Helices that mix greasy side chains with charged ones pose a chemical problem: a binder must cover the nonpolar surface without stranding the charges beside it. Here the helices belong to charged multivesicular body protein 1b from Schistosoma, and the binder is a 69-residue minibinder of two helices joined by a loop. Every structure and every shift in binding below comes from computation, not experiment.

Target: MEKQIFGLKFAAKQMQRCAIRCNKDEVESKNKLKAAIKKGDHEGARIHAENAIRHKHTATSYLRLAARIDAVVSRVQTAMTTKNFTKSIMTVVNCMENAAKSMDMEKVSCLMDKFEREFDNMDIQSKVCLVIYVGFT

Starting design, the first running best: SELARVIAQVKAQAGATYRVEDAIQDTFEGPDPGSDDALDRQERLFPENDRAMAELNRLLDRLAAVLSQ

Here is the predicted structure of the unmutated complex.
Amino acid sequence: MEKQIFGLKFAAKQMQRCAIRCNKDEVESKNKLKAAIKKGDHEGARIHAENAIRHKHTATSYLRLAARIDAVVSRVQTAMTTKNFTKSIMTVVNCMENAAKSMDMEKVSCLMDKFEREFDNMDIQSKVCLVIYVGFT
Amino acid sequence: SELARVIAQVKAQAGATYRVEDAIQDTFEGPDPGSDDALDRQERLFPENDRAMAELNRLLDRLAAVLSQ
Repeated sequence: MEKQIFGLKFAAKQMQRCAIRCNKDEVESKNKLKAAIKKGDHEGARIHAENAIRHKHTATSYLRLAARIDAVVSRVQTAMTTKNFTKSIMTVVNCMENAAKSMDMEKVSCLMDKFEREFDNMDIQSKVCLVIYVGFT
Repeated sequence: SELARVIAQVKAQAGATYRVEDAIQDTFEGPDPGSDDALDRQERLFPENDRAMAELNRLLDRLAAVLSQ
């Protein structure tokens, strides 16, 4: 899991680098456009304008993909954290079910107190939402 | 009893939530986790995970309320 997350984070950074190269190509195309206008070369100017637009759209596409990958990585990391909590909940709830079947209500209450201590300051939904929001910012 | 019913509901929902979390993990441990298809599956699973977590939290609050009676 950690290697796949690192690989995707690296891929997102490579997309950002590709966007930087495309921005440089856009600037170069704009400079060629300016030179073509000064010469009165209207057909050359049109071609350079089209190239500048294409480079800008390609850069935007790279940045959108990088942002999408970053968002997914952040959510997967959150899901793996909450999976550990969910596994703990399943273990405790199985014990509660058995205790309730045995009419051991003191044990049921003790197990519930253990739950509350582990999650005292935050419910699972709030933790999930917080990590997702941090991942987007 | 109400307590036994709520415990059973929490158990069932924890299992359902764990299965969604497992499905998310599988999209990363499977082939080509950065592909458009993998990203699309992951993006569809995240709302399911959010709904499952919200229901689990609601049932845990319900269990606490029942035990406080």

Replacements always refer to the binder.

How would binding shift if the binder took on L3E+F28I+D50N+L56G?

Prediction: It would probably weaken greatly. The variant has no reliable placement, so only the old contacts can guide us. Binder F28 rests among target M1, I5, L8, V72 and V76, while L3 meets target M105 and L56 target I89. Lost nonpolar contact may matter, as may a helix-loosening glycine. The starting design stays.

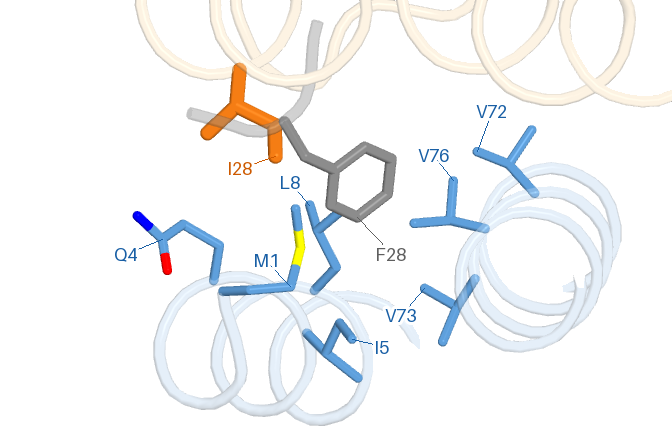
F28I, with the variant laid onto the earlier pose, showing the old side chain in gray, the new in orange, and target residues including L8, V72 and V76 in blue. Only one of the repeated predictions is pictured each time, with dashes for its possible hydrogen bonds; the text counts only contacts that most of the models share.

True or false: the A4Q+E21Q+F28A variant binds less tightly than the running best.

Prediction: False; it binds more tightly. Binder Q21 keeps the glutamate's hydrogen bonds to target T82 and T86 without the charge. Binder Q4 and A28 only graze the target, and I24 gains target M80. The big ring at 28 appears dispensable, though the contacts do not explain the gain. All three replacements carry forward.

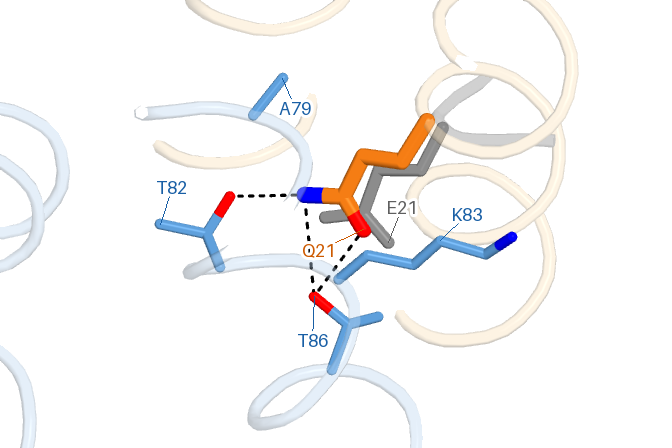
E21Q beside target T82, K83 and T86.

Is binding preserved in the A28E+E43I+A54L variant?

Prediction: No, it is sharply reduced. Isoleucine at 43 forfeits the salt bridge to target R68, glutamate at 28 sets a charge against nonpolar target V76, and position 54 leaves target Y133. Any of these could be costly, and none is kept.

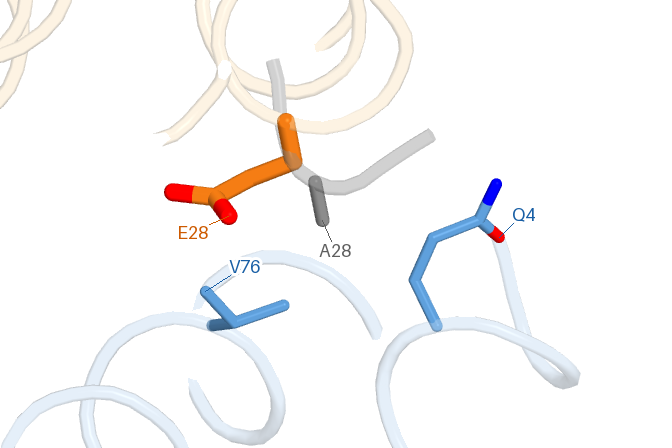
A28E beside target Q4 and V76.

What is the net effect of altering the running best with E43H+N49H+D50P+L60I?

Prediction: A large net loss in binding, with no trustworthy model of the complex. Binder E43 and D50, which pair with target R68 and R75, both lose their charge, and proline probably disrupts the second helix. The running best stands.

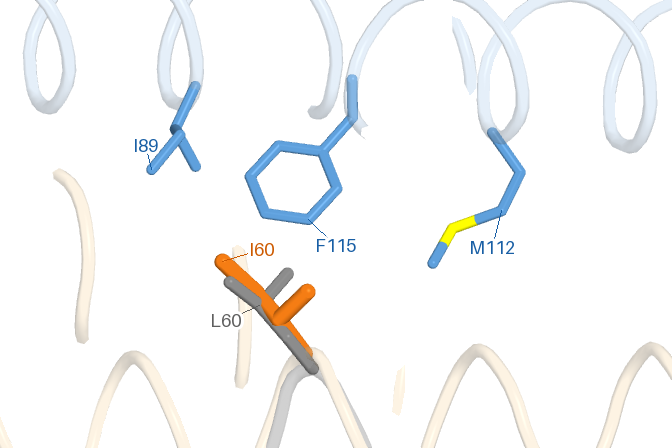
L60I, with the variant laid onto the earlier pose, near target I89, M112 and F115.

How would binding shift with L60A+L67F?

Prediction: It would probably strengthen. Binder L67 touches target M112, whereas phenylalanine spans V108, S109 and M112. Alanine at 60 trades target I89 for F119 and keeps F115, which binder V10 and L63 now reach too. Less bulk at 60 may let the helices settle closer, though the replacements are not tested separately. This pair joins the running best.

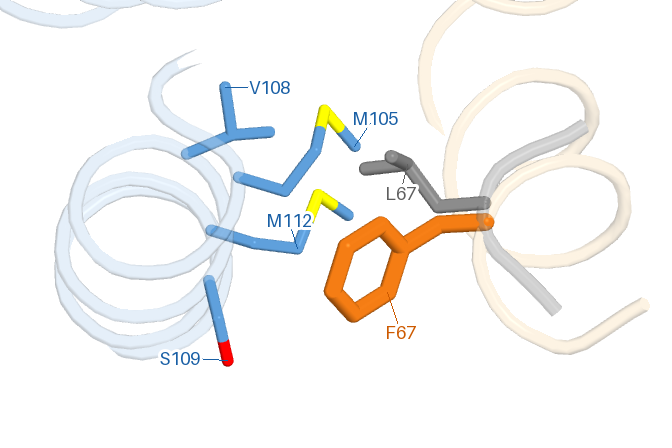
L67F among target M105, V108, S109 and M112.

True or false: the Q21H+F46W+A60L variant binds less tightly than the running best.

Prediction: True, far less tightly. The binder is modelled in another position altogether. Residue 21 leaves target T82 and T86 for C18 and Y62, and residue 46 leaves target V72, R75 and V76 for R54 and H55. The bulkier side chains may not fit the original site, and they are dropped.

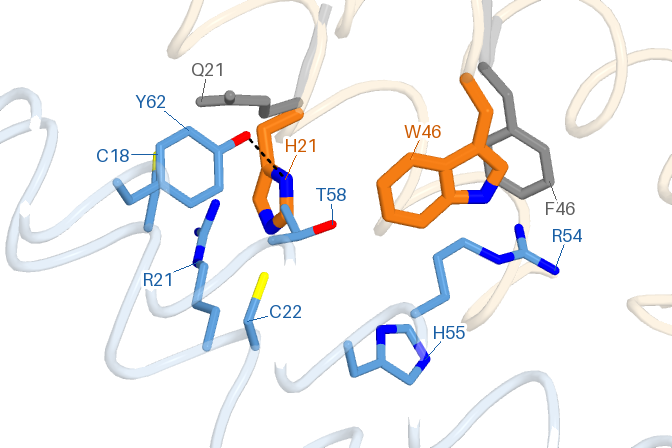
Q21H and F46W, with the old binder laid onto the new pose, near target C18, R54, H55 and Y62.

Is binding preserved in the K11I+F46V+A54L+R58Y variant?

Prediction: No, it falls steeply, and the binder's placement is uncertain. Isoleucine cannot supply binder K11's salt bridge to target E97 or its hydrogen bond to N94, and valine lacks the reach of binder F46. Positions 54 and 58 have no lasting contacts to lose. The variant is discarded.

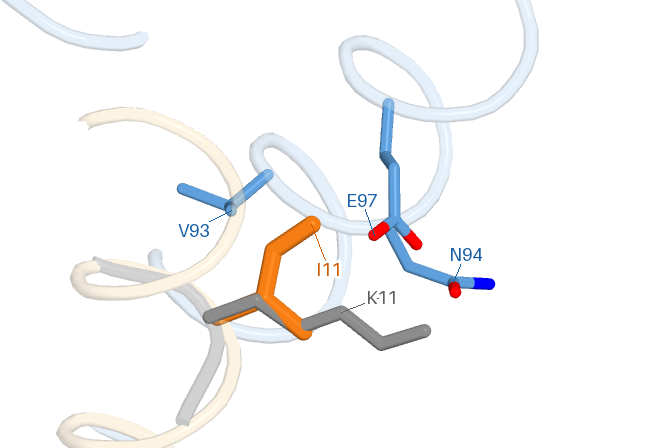
K11I, with the variant laid onto the earlier pose, near target V93, N94 and E97.

What is the net effect of I24M+P33N+F46H+F67I?

Prediction: A large net loss in binding. Binder I24, P33, F46 and F67 all make nonpolar contacts, so changing them together probably unseats the binder. Residues 24 and 46 move to target E118, residue 33 moves from target L8 to T91, and residue 67 loses touch. Nothing carries forward.

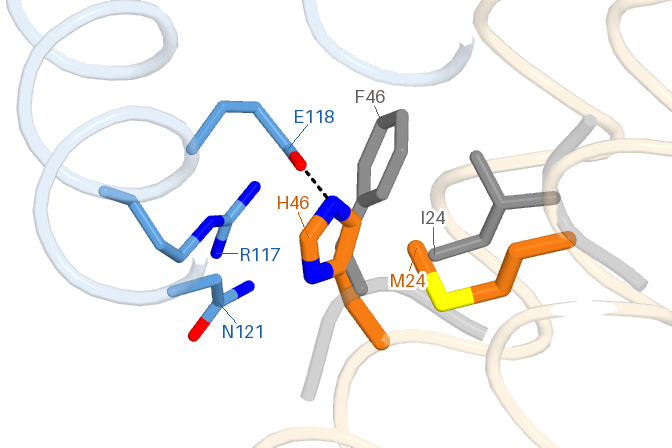
F46H and I24M, with the old binder laid onto the new pose, near target R117, E118 and N121.

How would binding shift with Y18R+R58M+A60S?

Prediction: It would probably change little. Binder Y18 lies across target K83, T86, K87 and M90, while arginine only brushes T86, so the ring seems nonessential. Serine at 60, still small, keeps target F115 and F119, and residue 58 stays clear of the interface. The running best is retained.

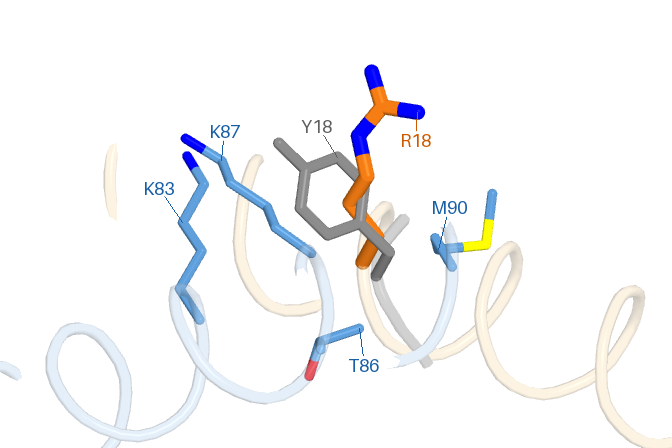
Y18R beside target K83, T86, K87 and M90.

True or false: the V6I+Y18I+A28I+F46Y variant binds less tightly than the running best.

Prediction: False; binding is roughly equal. Isoleucine at 18 holds target T86, K87 and M90, and at 28 it extends from target M1 to Q4 and V76. Tyrosine at 46 keeps target R75 and V76 but loses V72, and residue 6 has no steady partner. Small gains and losses may cancel, and the variant is not adopted.

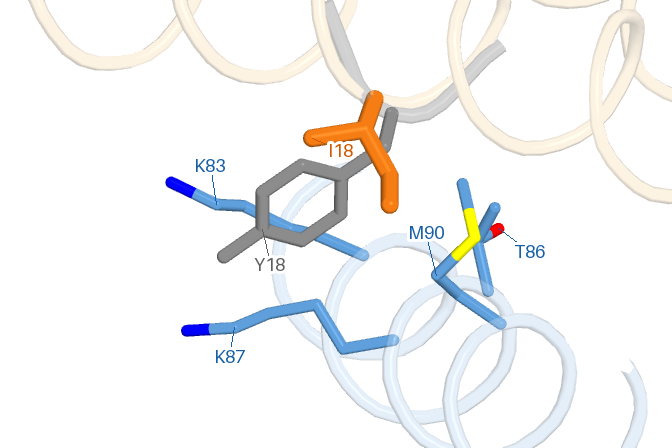
Y18I against target T86, K87 and M90.

Is binding preserved in the Q4E+Y18L+A28V+Q42M variant?

Prediction: Preserved and improved. Leucine at 18 covers target T86, K87 and M90, and valine at 28 reaches target M1, Q4 and V76. Methionine at 42 gives target V72 a greasier neighbour than glutamine. Binder E4 gives up a hydrogen bond to the backbone of target A100 but lies near positive K101. The previous trial has similar contacts at 18 and 28 without a gain, so credit cannot be assigned. This becomes the running best.

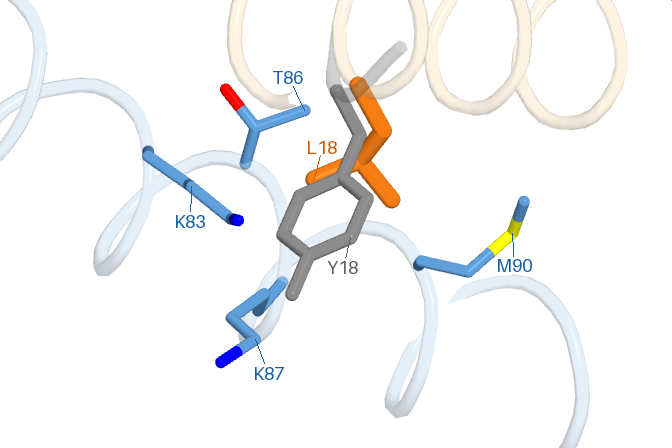
Y18L against target T86, K87 and M90.

What is the net effect of L18D+L39K+F67T?

Prediction: A net loss in binding, even though binder D18 forms salt bridges with target K83 and K87. Lysine at 39 loses target V72 and brings positive charge close to R68, while threonine at 67 retains only target M112. Repulsion and reduced coverage plausibly outweigh the new pairings, and the variant is set aside.

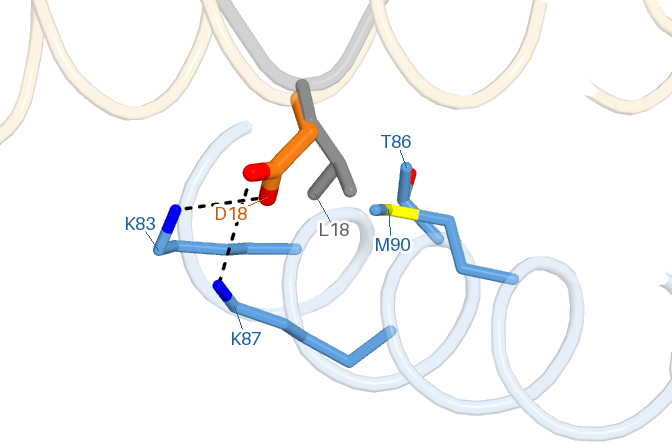
L18D beside target K83, K87 and M90.

How would binding shift with E29K+D61F?

Prediction: It would probably hold steady. Residue 29 loses its hydrogen bond to the backbone of target M1 but still leans on that residue. Binder D61 only skims target Q125, and phenylalanine finds no partner. Both positions seem peripheral, and the running best stays.

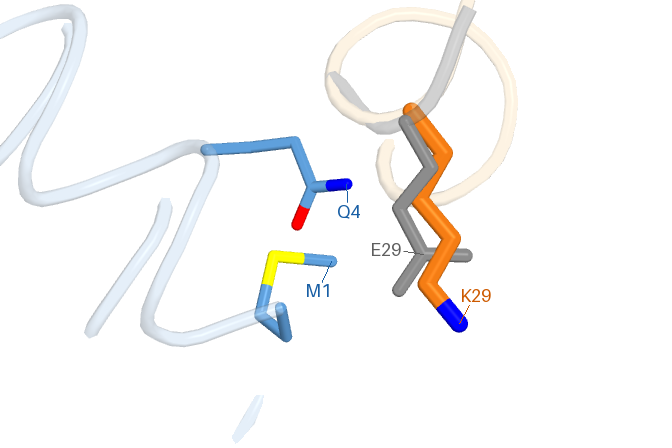
E29K near target M1 and Q4.

True or false: the Q21W+E29F+F46D+N57G variant binds less tightly than the running best.

Prediction: True, it binds less tightly. Tryptophan at 21 reaches target M1, A79 and M80 but sacrifices the hydrogen bonds to T82 and T86. Aspartate at 46 pairs with target R75 yet abandons V72 and V76. Binder F29 adds target Q4, while G57 loses target I124. Swapping the polar and nonpolar roles of 21 and 46 may be the cost. None is kept.

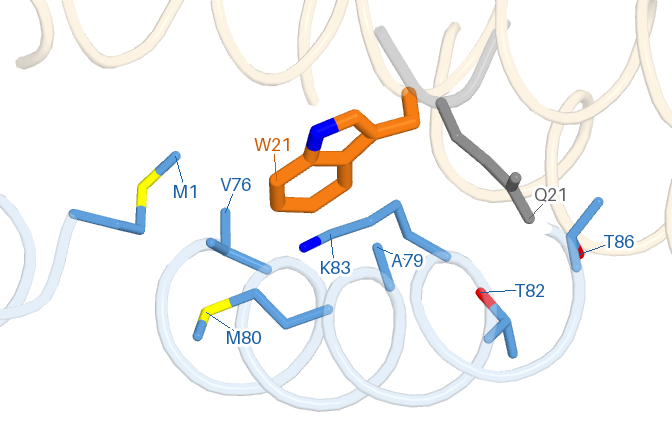
Q21W among target M1, A79, M80, T82, K83 and T86.

Is binding preserved in the E29K+F46Y+A54G+F67Y variant?

Prediction: No, it is reduced. Binder Y67 keeps the ring's contacts and adds a hydrogen bond to target S109, but Y46 again misses target V72, and binder D50 loses its bridge to target R75. E29K and F46Y each appear in earlier neutral variants, which casts some suspicion on the helix-loosening glycine or the hydroxyl at 67. The running best holds.

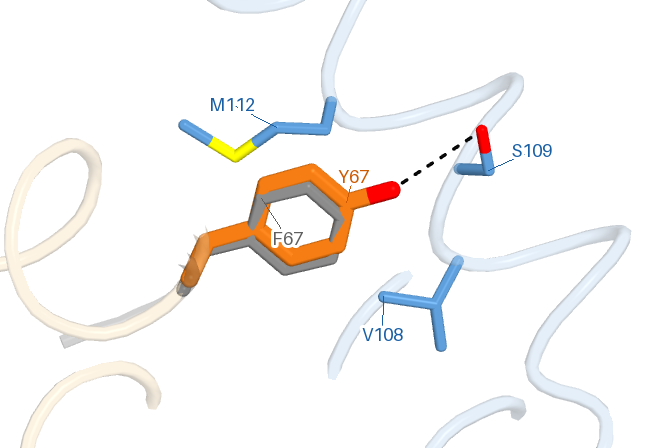
F67Y against target V108, S109 and M112.

What is the net effect of E43Q+A60V+L63I?

Prediction: A net loss in binding. Glutamine at 43 reduces the salt bridge with target R68 to a hydrogen bond. Valine at 60 keeps target F115 but loses F119, while isoleucine at 63 retains target M112 and F115. The missing charge may matter, as may the beta-branched side chains, which suit helices less well. These are not carried forward.

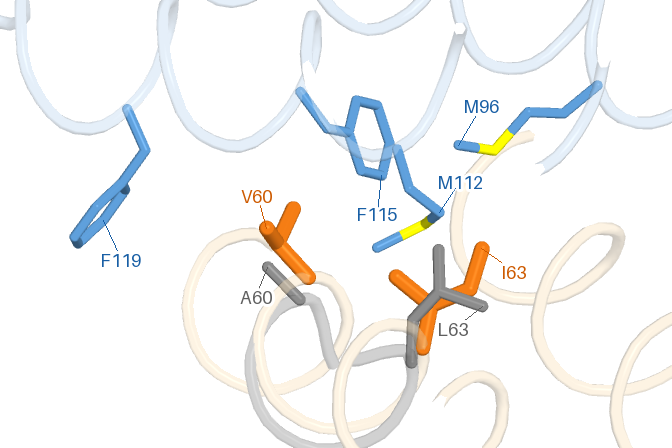
L63I and A60V near target M112, F115 and F119.

How would binding shift with E4W+L39Y+D40Y+F46E?

Prediction: It would likely weaken greatly. Binder W4 rests against target A100 and K101, and Y39 keeps leucine's partners. However, target R68 loses its salt bridges to binder positions 40 and 43, gaining a hydrogen bond from Y40 instead. Binder E46 pairs with target R75 but leaves V72 and V76. Those losses probably dominate, and the variant is passed over.

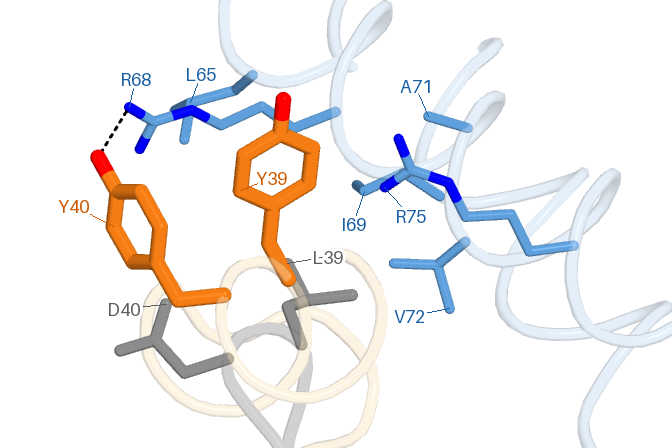
L39Y and D40Y near target R68, I69 and V72.

The overall best is the Q4E+Y18L+A28V+Q42M variant. It differs from the start by A4E+Y18L+E21Q+F28V+Q42M+L60A+L67F, has a confidently modelled interface, and is predicted to bind far better.

Final design: SELERVIAQVKAQAGATLRVQDAIQDTVEGPDPGSDDALDRMERLFPENDRAMAELNRLADRLAAVFSQ

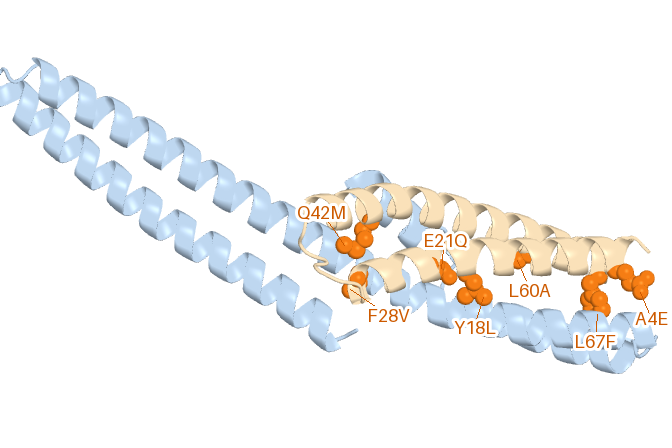
The whole final complex, with the target pale blue, the binder pale orange, and side chains that differ from the start as orange spheres.

What does this target want? Since replacements always come in groups, each lesson is an inference. The predictions favor nonpolar cover along both binder helices: phenylalanine at 46 over target V72, R75 and V76, phenylalanine at 67 over target V108 and M112, and leucine at 63 beside a small residue at 60, facing target F115 and F119. Aliphatic side chains suit binder 18, 24, 28, 39 and 42, though 18 and 28 allow variety.

Around these, the predictions favor matched polar partners: acids at binder 36, 40 and 43 for target R68, D50 for target R75, D22 for target K83, K11 for target E97, and glutamine at 21 for target T82 and T86. They disfavor bulk at binder 21 or 60, positive charge beside target R68, glycine or proline within the second helix, and salt bridges bought by giving up nonpolar contact.